# Shaping a minibinder against a TfoX C-terminal domain

The surface covered by the binder in this study was made of short helices and their connecting loops, with nonpolar side chains lying among lysines and exposed backbone groups. It belonged to a TfoX C-terminal domain-containing protein from Gammaproteobacteria, and the sequence used may represent just one domain.

Target sequence: MSNDLLLLKNLGKTSVLWLHAVGIRTVDELRNRGSAGAYMAVCARGFRTSKVLLYALEGALLNIHWNELTPQHKQALLAQARALAQEHEIAHKLR

Starting minibinder, 65 residues: MSERARRLLQIVDDFGEPLAPARRILLGSPEAVDELYEAFRAAGPNDPEEDERVIEEFIARKLGQ

This is the structural model for those sequences.
């Protein structure tokens, strides 16, 4: 059983390089961070991303192609990412 | 509008503004809808950067003639 990110559906060299840049090197680490957490970390680094990366990460963890996510699932993921972004912003302001 | 067109427009919209020209092309041409659909089928399983490239190449073909 491989913990190699490149073996996951939806992920390629660019996506994996971005994950490495934010400290996510294995499938277990991606699973622990979650799709929304990983997505927000990559976005915070300033890489040119789209919400498709968020869908790709979720699909990778579910072993489905990102375009097979339902619209409702995609909306829930976006809500998760927004909530994480707001929590980070609030924590930053309170420091 | 066909179901195929609806699905492709959602994919293009998921990638956002850089691929907006594809939205206009798909809305204006049933033949272009079939063309992009077949391009995705021929490409097979993809990641986000490869899917984006398929759409970018489609835009270039349609606008470049």
């Amino acid at each position: 059983m491989s913990n190699d990110l490149l073996l996951l559906k939806n992920l390629g060299k660019t996506s994996v390089l971005w994950l490495h840049a934010v400290g996510i090197r294995t499938v277990d680490e991606l699973r622990n961070r979650g799709s929304a957490g990983a997505y927000m970390a990559v976005c915070a680094r300033g890489f040119r991303t789209s919400k498709v990366l968020l869908y790709a990460l979720e699909g990778a963890l579910l072993n489905i192609h990102w375009n097979e996510l339902t619209p409702q699932h995609k909306q829930a993921l976006l809500a998760q990412a927004r909530a994480l972004a707001q929590e980070h912003e609030i924590a930053h302001k309170l420091r | 509008m066909s179901e195929r067109a609806r699905r492709l427009l959602q994919i293009v919209d998921d990638f956002g503004e850089p691929l907006a020209p594809a939205r206009r092309i798909l809305l204006g041409s049933p033949e272009a809808v079939d063309e992009l659909y077949e391009a995705f089928r021929a490409a097979g399983p993809n990641d986000p950067e490869e899917d984006e490239r398929v759409i970018e190449e489609f835009i270039a073909r349609k606008l470049g003639q």

Every structure and every effect on binding described here was predicted by computer, not measured. Each design was made from the best one so far, called the reference, and compared with it. All edits were in the binder.

## The patch around target Val52 and Trp66

The first design combined F15Y, in helix 1, with P48F, at the start of helix 4. The starting binder had no reliable placement on the target, so neither old residue had contacts to assign. Computed binding went up sharply, and this design became the reference.

Tyr15 rested against target Val52 and Trp66. Phe48 touched both, along with target Ser15, Leu53 and Ala56, and formed a backbone-to-backbone hydrogen bond with target Asn10. Replacing proline supplied a backbone NH and more nonpolar surface, either of which may have helped, although the two edits were not separated.

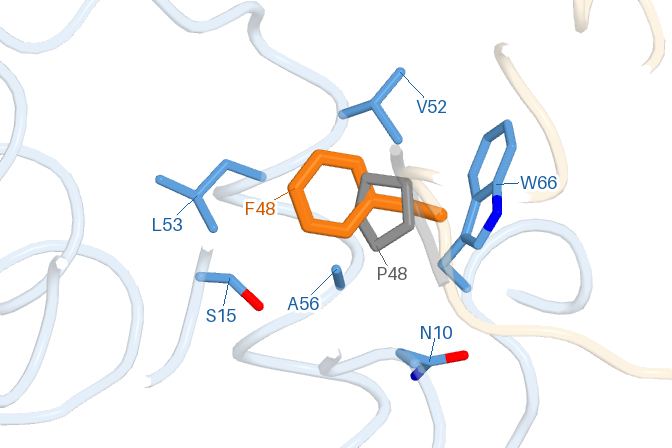
P48F, with the old side chain in gray, the new one in orange, and target Asn10, Ser15, Val52, Leu53, Ala56 and Trp66 in blue. In every panel, a dashed line is a polar contact in that particular model; the text goes by what most predictions agree on, which may be fewer bonds.

## The polar contacts around the patch

D14S and E49R replaced two acids. Asp14, in helix 1, had lain against target Tyr55 and formed a salt bridge with target Lys74. Glu49, in helix 4, had touched target Thr14 and hydrogen-bonded to the backbone of target Ser15. The result was a large predicted loss, and the binder could no longer be placed reliably. Serine lacks the negative charge and arginine reverses it, so either could have been responsible.

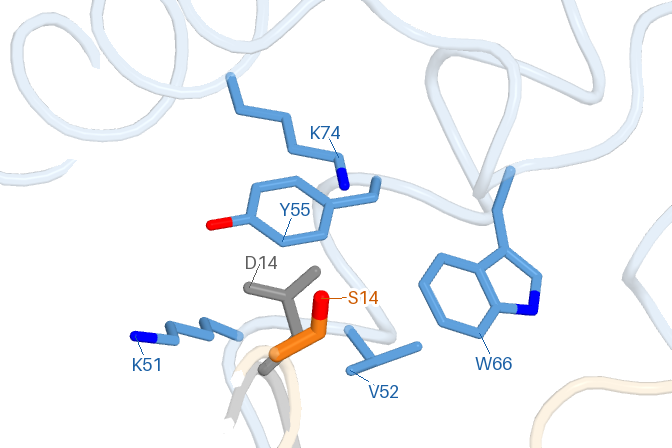
D14S near target Lys51, Tyr55 and Lys74.

The next design paired R7N, at a helix 1 position with no consistent target contact, with D14Y, at the salt bridge. Computed binding fell steeply, leaving no well-defined complex. Because Arg7 had no regular partner, losing Asp14 was the likelier cause, though asparagine could also have weakened the helix.

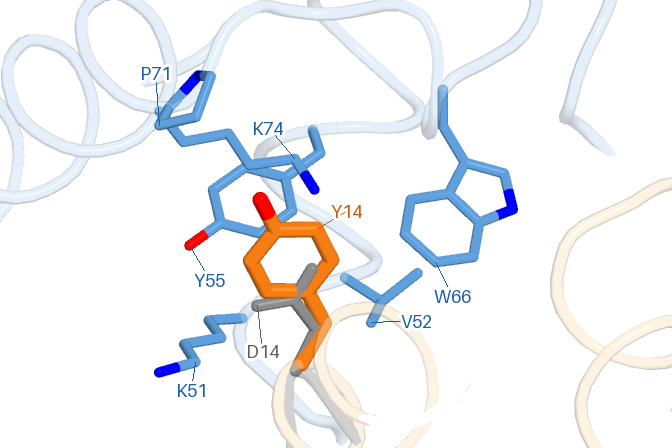
D14Y laid onto the reference's pose, near target Tyr55, Pro71 and Lys74.

D14E lengthened the acid facing target Lys74, while E49P removed the one beside target Thr14 and Ser15. The pair was computed to be strongly unfavorable, and the binding mode became uncertain. Proline's side chain cannot accept a hydrogen bond, and the longer acid may have put its charge out of position.

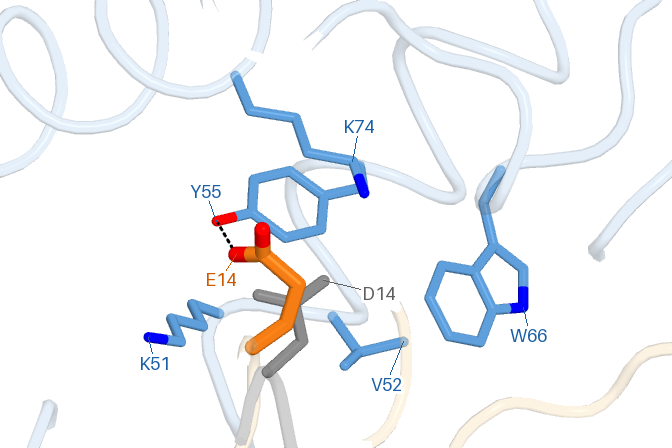
D14E beside target Tyr55 and Lys74.

With D14W and E49S, a bulky ring replaced the partner of target Tyr55 and Lys74, and a short alcohol replaced the partner of target Ser15. A large predicted loss followed, with no dependable contacts to inspect. Tryptophan cannot form a salt bridge, and serine was perhaps too short to reach the target backbone.

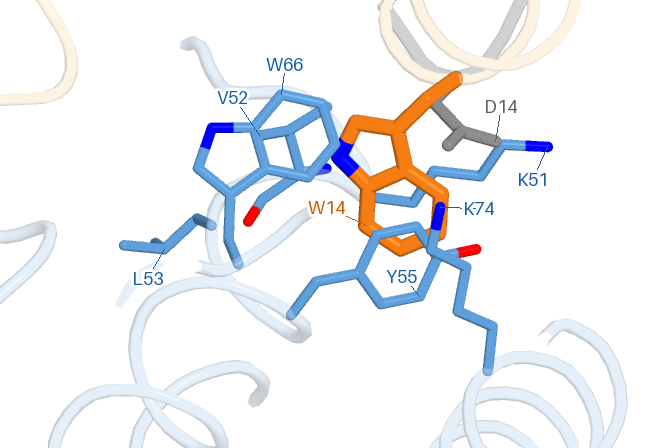
D14W laid onto the reference's pose, near target Tyr55, Trp66 and Lys74.

Y15N and F48S put small polar residues in place of the two rings that met target Val52 and Trp66. Computed binding dropped far below the reference, and no convincing placement remained. The patch probably needed nonpolar cover that these residues could not supply.

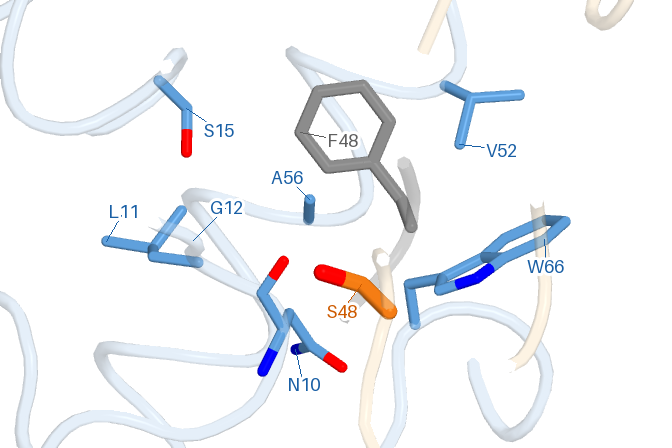
F48S laid onto the reference's pose, near target Val52, Ala56 and Trp66.

Another design made D14E at the salt bridge to target Lys74, this time with E49H at the contact with target Thr14 and Ser15. It was computed to be highly unfavorable, with the binder's position unresolved. Keeping an acid at 14 and avoiding proline at 49 was thus insufficient, which suggested a need for aspartate's length, glutamate's carboxylate, or both.

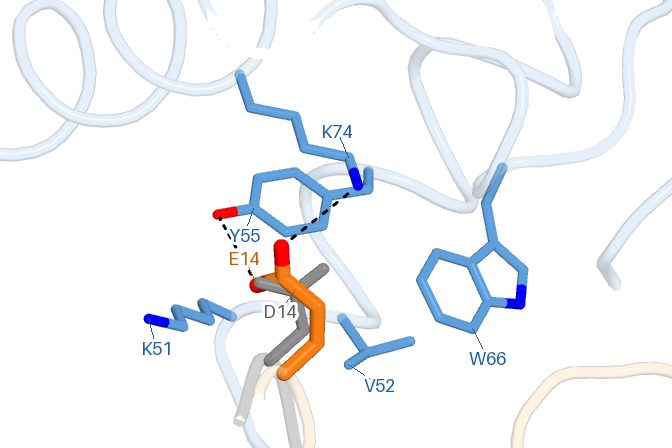
D14E among target Lys51, Val52, Tyr55 and Lys74.

D14L replaced the same salt-bridging acid with a hydrocarbon, and N46R changed a loop residue whose backbone had hydrogen-bonded to target His65. The predicted loss was large, and no trustworthy complex emerged. Leucine roughly resembles aspartate in shape, hinting that charge mattered, although Arg46 may have contributed. The reference still carried only F15Y and P48F.

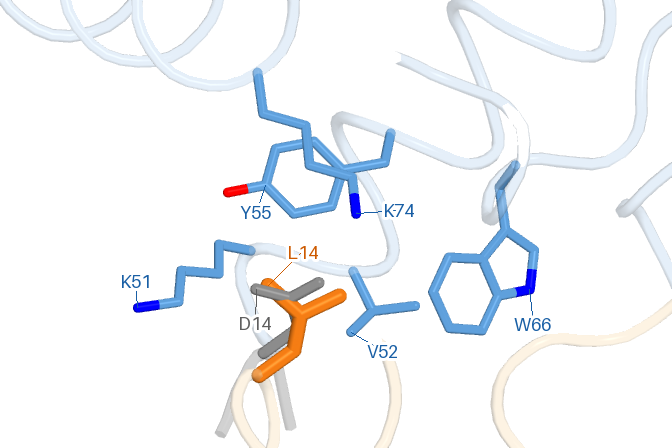
D14L near target Tyr55, Trp66 and Lys74.

## The binder loop and the start of helix 4

Y15F restored the original ring against target Val52 and Trp66, while D47S changed a loop residue that had touched target Asn10, Leu11 and Gly12. Computed binding went up, and both edits entered the reference.

Phe15 kept the same partners, Ser47 touched only target Leu11, and binder Asn46 lost its bond to target His65. These contacts did not explain the gain, though shedding a hydroxyl or a charge may have made it cheaper to exclude water. Tyr15 was evidently dispensable, pointing to position 48 as the likelier source of the earlier gain.

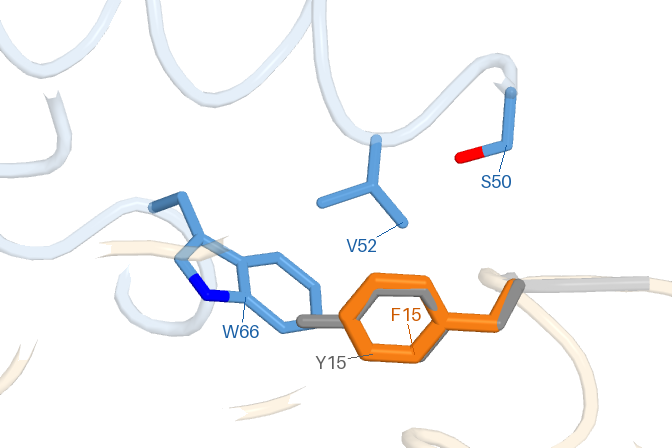
Y15F beside target Ser50, Val52 and Trp66.

F48L came with G64A, near the far end of helix 4. Phe48 had spanned target Ser15, Val52, Leu53, Ala56 and Trp66, whereas Gly64 had no lasting contact. This gave a large predicted gain, and both edits were carried forward.

Leu48 kept the backbone bond to target Asn10 and nestled against target Leu53 and Ala56. Binder Asn46 regained its bond to target His65, and binder Glu49 gained one to the backbone of target Thr14. Packing was lost between binder Asp14 and target Trp66, and between binder Glu49 and target Ser15. The smaller leucine may have let neighboring polar groups settle better, while Ala64, still without a regular partner, may have steadied the helix.

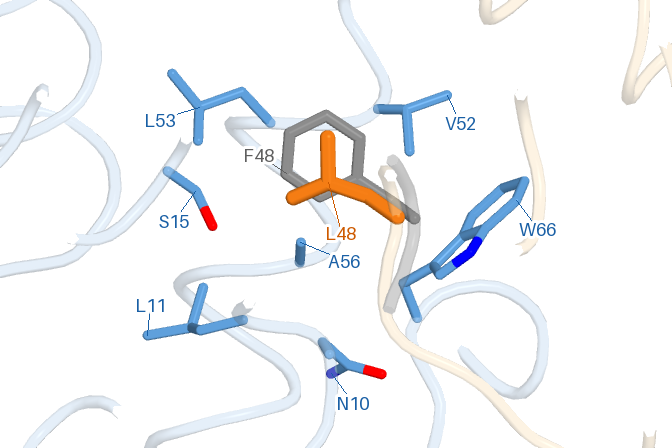
F48L among target Asn10, Leu53, Ala56 and Trp66.

P45L and N46Y changed two loop residues that met target His65, Pro45 by packing and Asn46 through its backbone. Computed binding went down. Leu45 still touched that histidine, but the backbone of Tyr46 bonded to the backbone of target Asn10 instead, suggesting a less suitable loop arrangement.

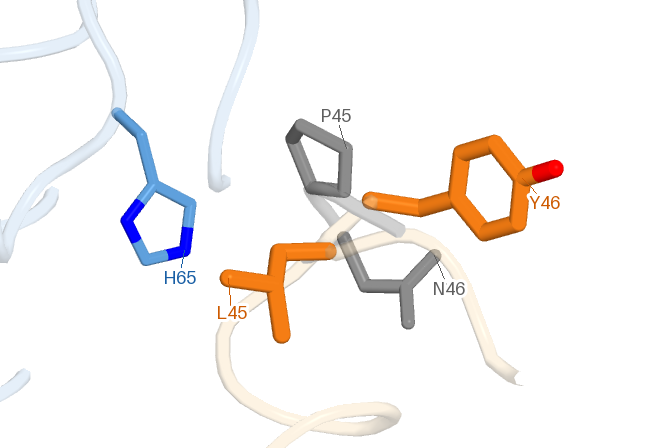
P45L and N46Y beside target His65.

F15L and L48F swapped the ring on target Val52 and Trp66 with the leucine on target Leu53 and Ala56. The exchange was computed to be strongly unfavorable. Leu15 kept the ring's partners, Phe48 spread across the patch, and binder Asp14 gained contact with target Trp66. However, binder Asn46 and Glu49 lost their hydrogen bonds to target His65 and Gly12, respectively. Broader packing apparently came at the expense of polar contacts.

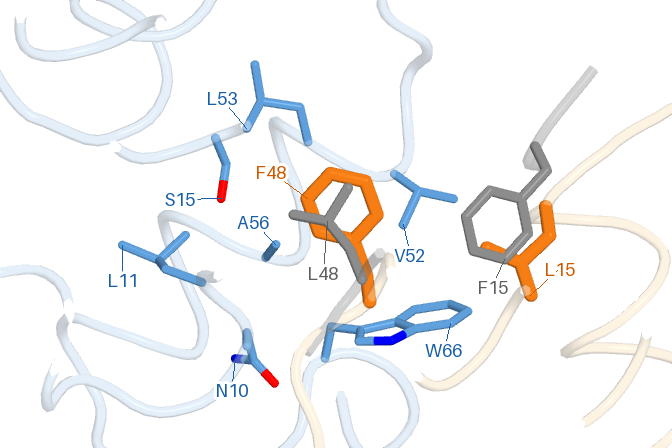
L48F and F15L near target Val52, Leu53, Ala56 and Trp66.

S47P altered the loop residue touching target Leu11, and L48F enlarged its neighbor on target Leu53 and Ala56. Computed binding fell a long way. Pro47 touched target Leu11 and Gly12, and Phe48 added target Ser15 and Val52, but binder Asn46 again lost its bond to target His65. The repeated pattern suggested that phenylalanine fitted less well than leucine at 48, though proline could also have strained the loop.

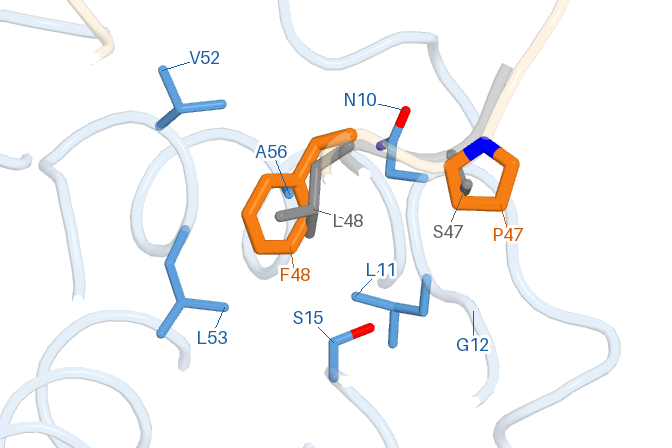
L48F and S47P near target Leu11, Gly12, Val52 and Leu53.

## Helix 1 and the surroundings of target Trp66

F15I replaced the ring on target Val52 and Trp66, and P18W replaced a loop proline that only grazed target Arg48. The predicted loss was large, with no clear docking position. Isoleucine may have covered the tryptophan poorly, or losing proline may have reshaped the loop.

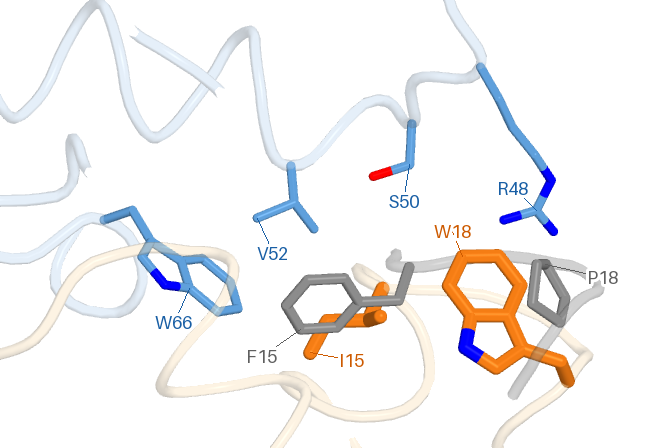
F15I and P18W near target Arg48, Val52 and Trp66.

D14Y and F15M changed adjacent residues. In this reference, Asp14 had a backbone bond to target Lys51 besides its contacts with target Tyr55 and Lys74, while Phe15 lay on target Val52 and Trp66. Computed binding went down sharply, and the binder lacked a credible placement, as in every design that replaced Asp14. Methionine's own effect could not be separated.

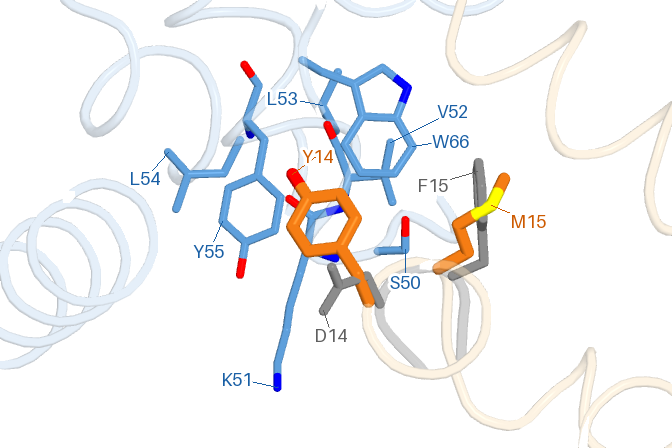
D14Y and F15M laid onto the reference's pose, near target Lys51, Val52, Tyr55 and Trp66.

F15Y added a hydroxyl to the ring on target Val52 and Trp66, and D51I replaced a helix 4 acid that had hydrogen-bonded to target His65 and Trp66. Together they were computed to be highly unfavorable.

Tyr15 kept its partners, but Ile51 merely leaned on target Trp66. Binder Asp14 and Leu48 gained packing against target Trp66 and Val52, respectively, while binder Ile11 left target Asn67 and binder Asn46 lost its bond to target His65. The missing hydrogen bonds were a plausible cause, though the hydroxyl may have added a cost.

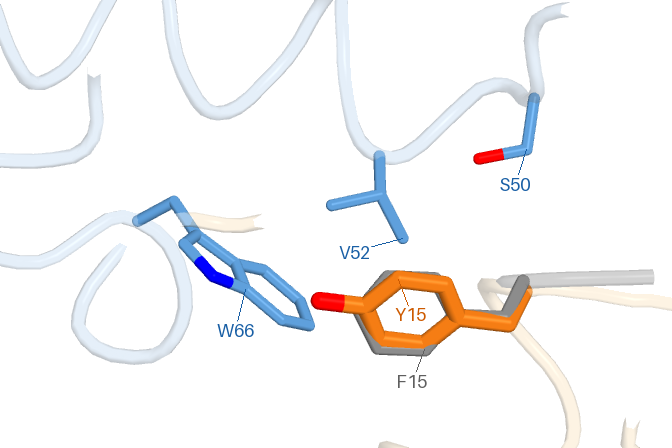
F15Y beside target Ser50, Val52 and Trp66.

## The whole interface

The best design was the one produced by F48L and G64A. It differed from the start by D47S, P48L and G64A, and had a confidently modelled interface and far better computed binding.

Final sequence: MSERARRLLQIVDDFGEPLAPARRILLGSPEAVDELYEAFRAAGPNSLEEDERVIEEFIARKLAQ

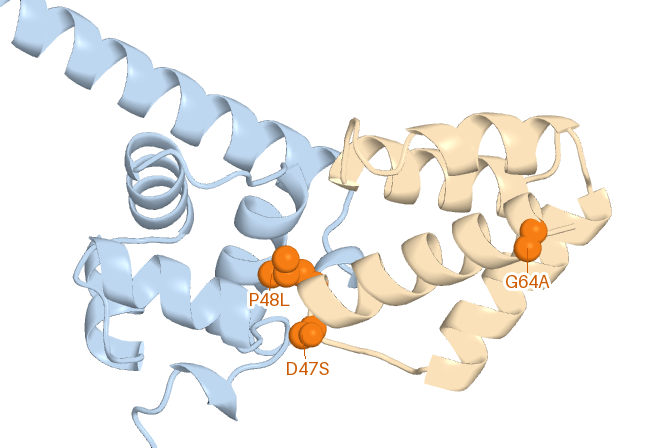
The final complex, with the target in pale blue, the binder in pale orange, and side chains that differ from the start as orange spheres.

The predictions favored a nonpolar center, with binder Phe15 on target Val52 and Trp66, binder Ile11 on target Trp66 and Asn67, and a leucine at 48 that met target Leu53 and Ala56 while bonding through its backbone to target Asn10.

Around that center they favored acids: binder Asp14 for target Lys74, binder Glu49 for the backbone of target Gly12, Thr14 and Ser15, and binder Asp51 for target His65 and Trp66. The preferred binder loop had Pro45 and Asn46 beside target His65 and a small, neutral Ser47 against target Leu11.

Because edits came in pairs, these individual preferences remained inferences. Overall, the predictions argued against replacing those acids, putting small polar residues in the center, or adding nonpolar bulk at the cost of the surrounding hydrogen bonds.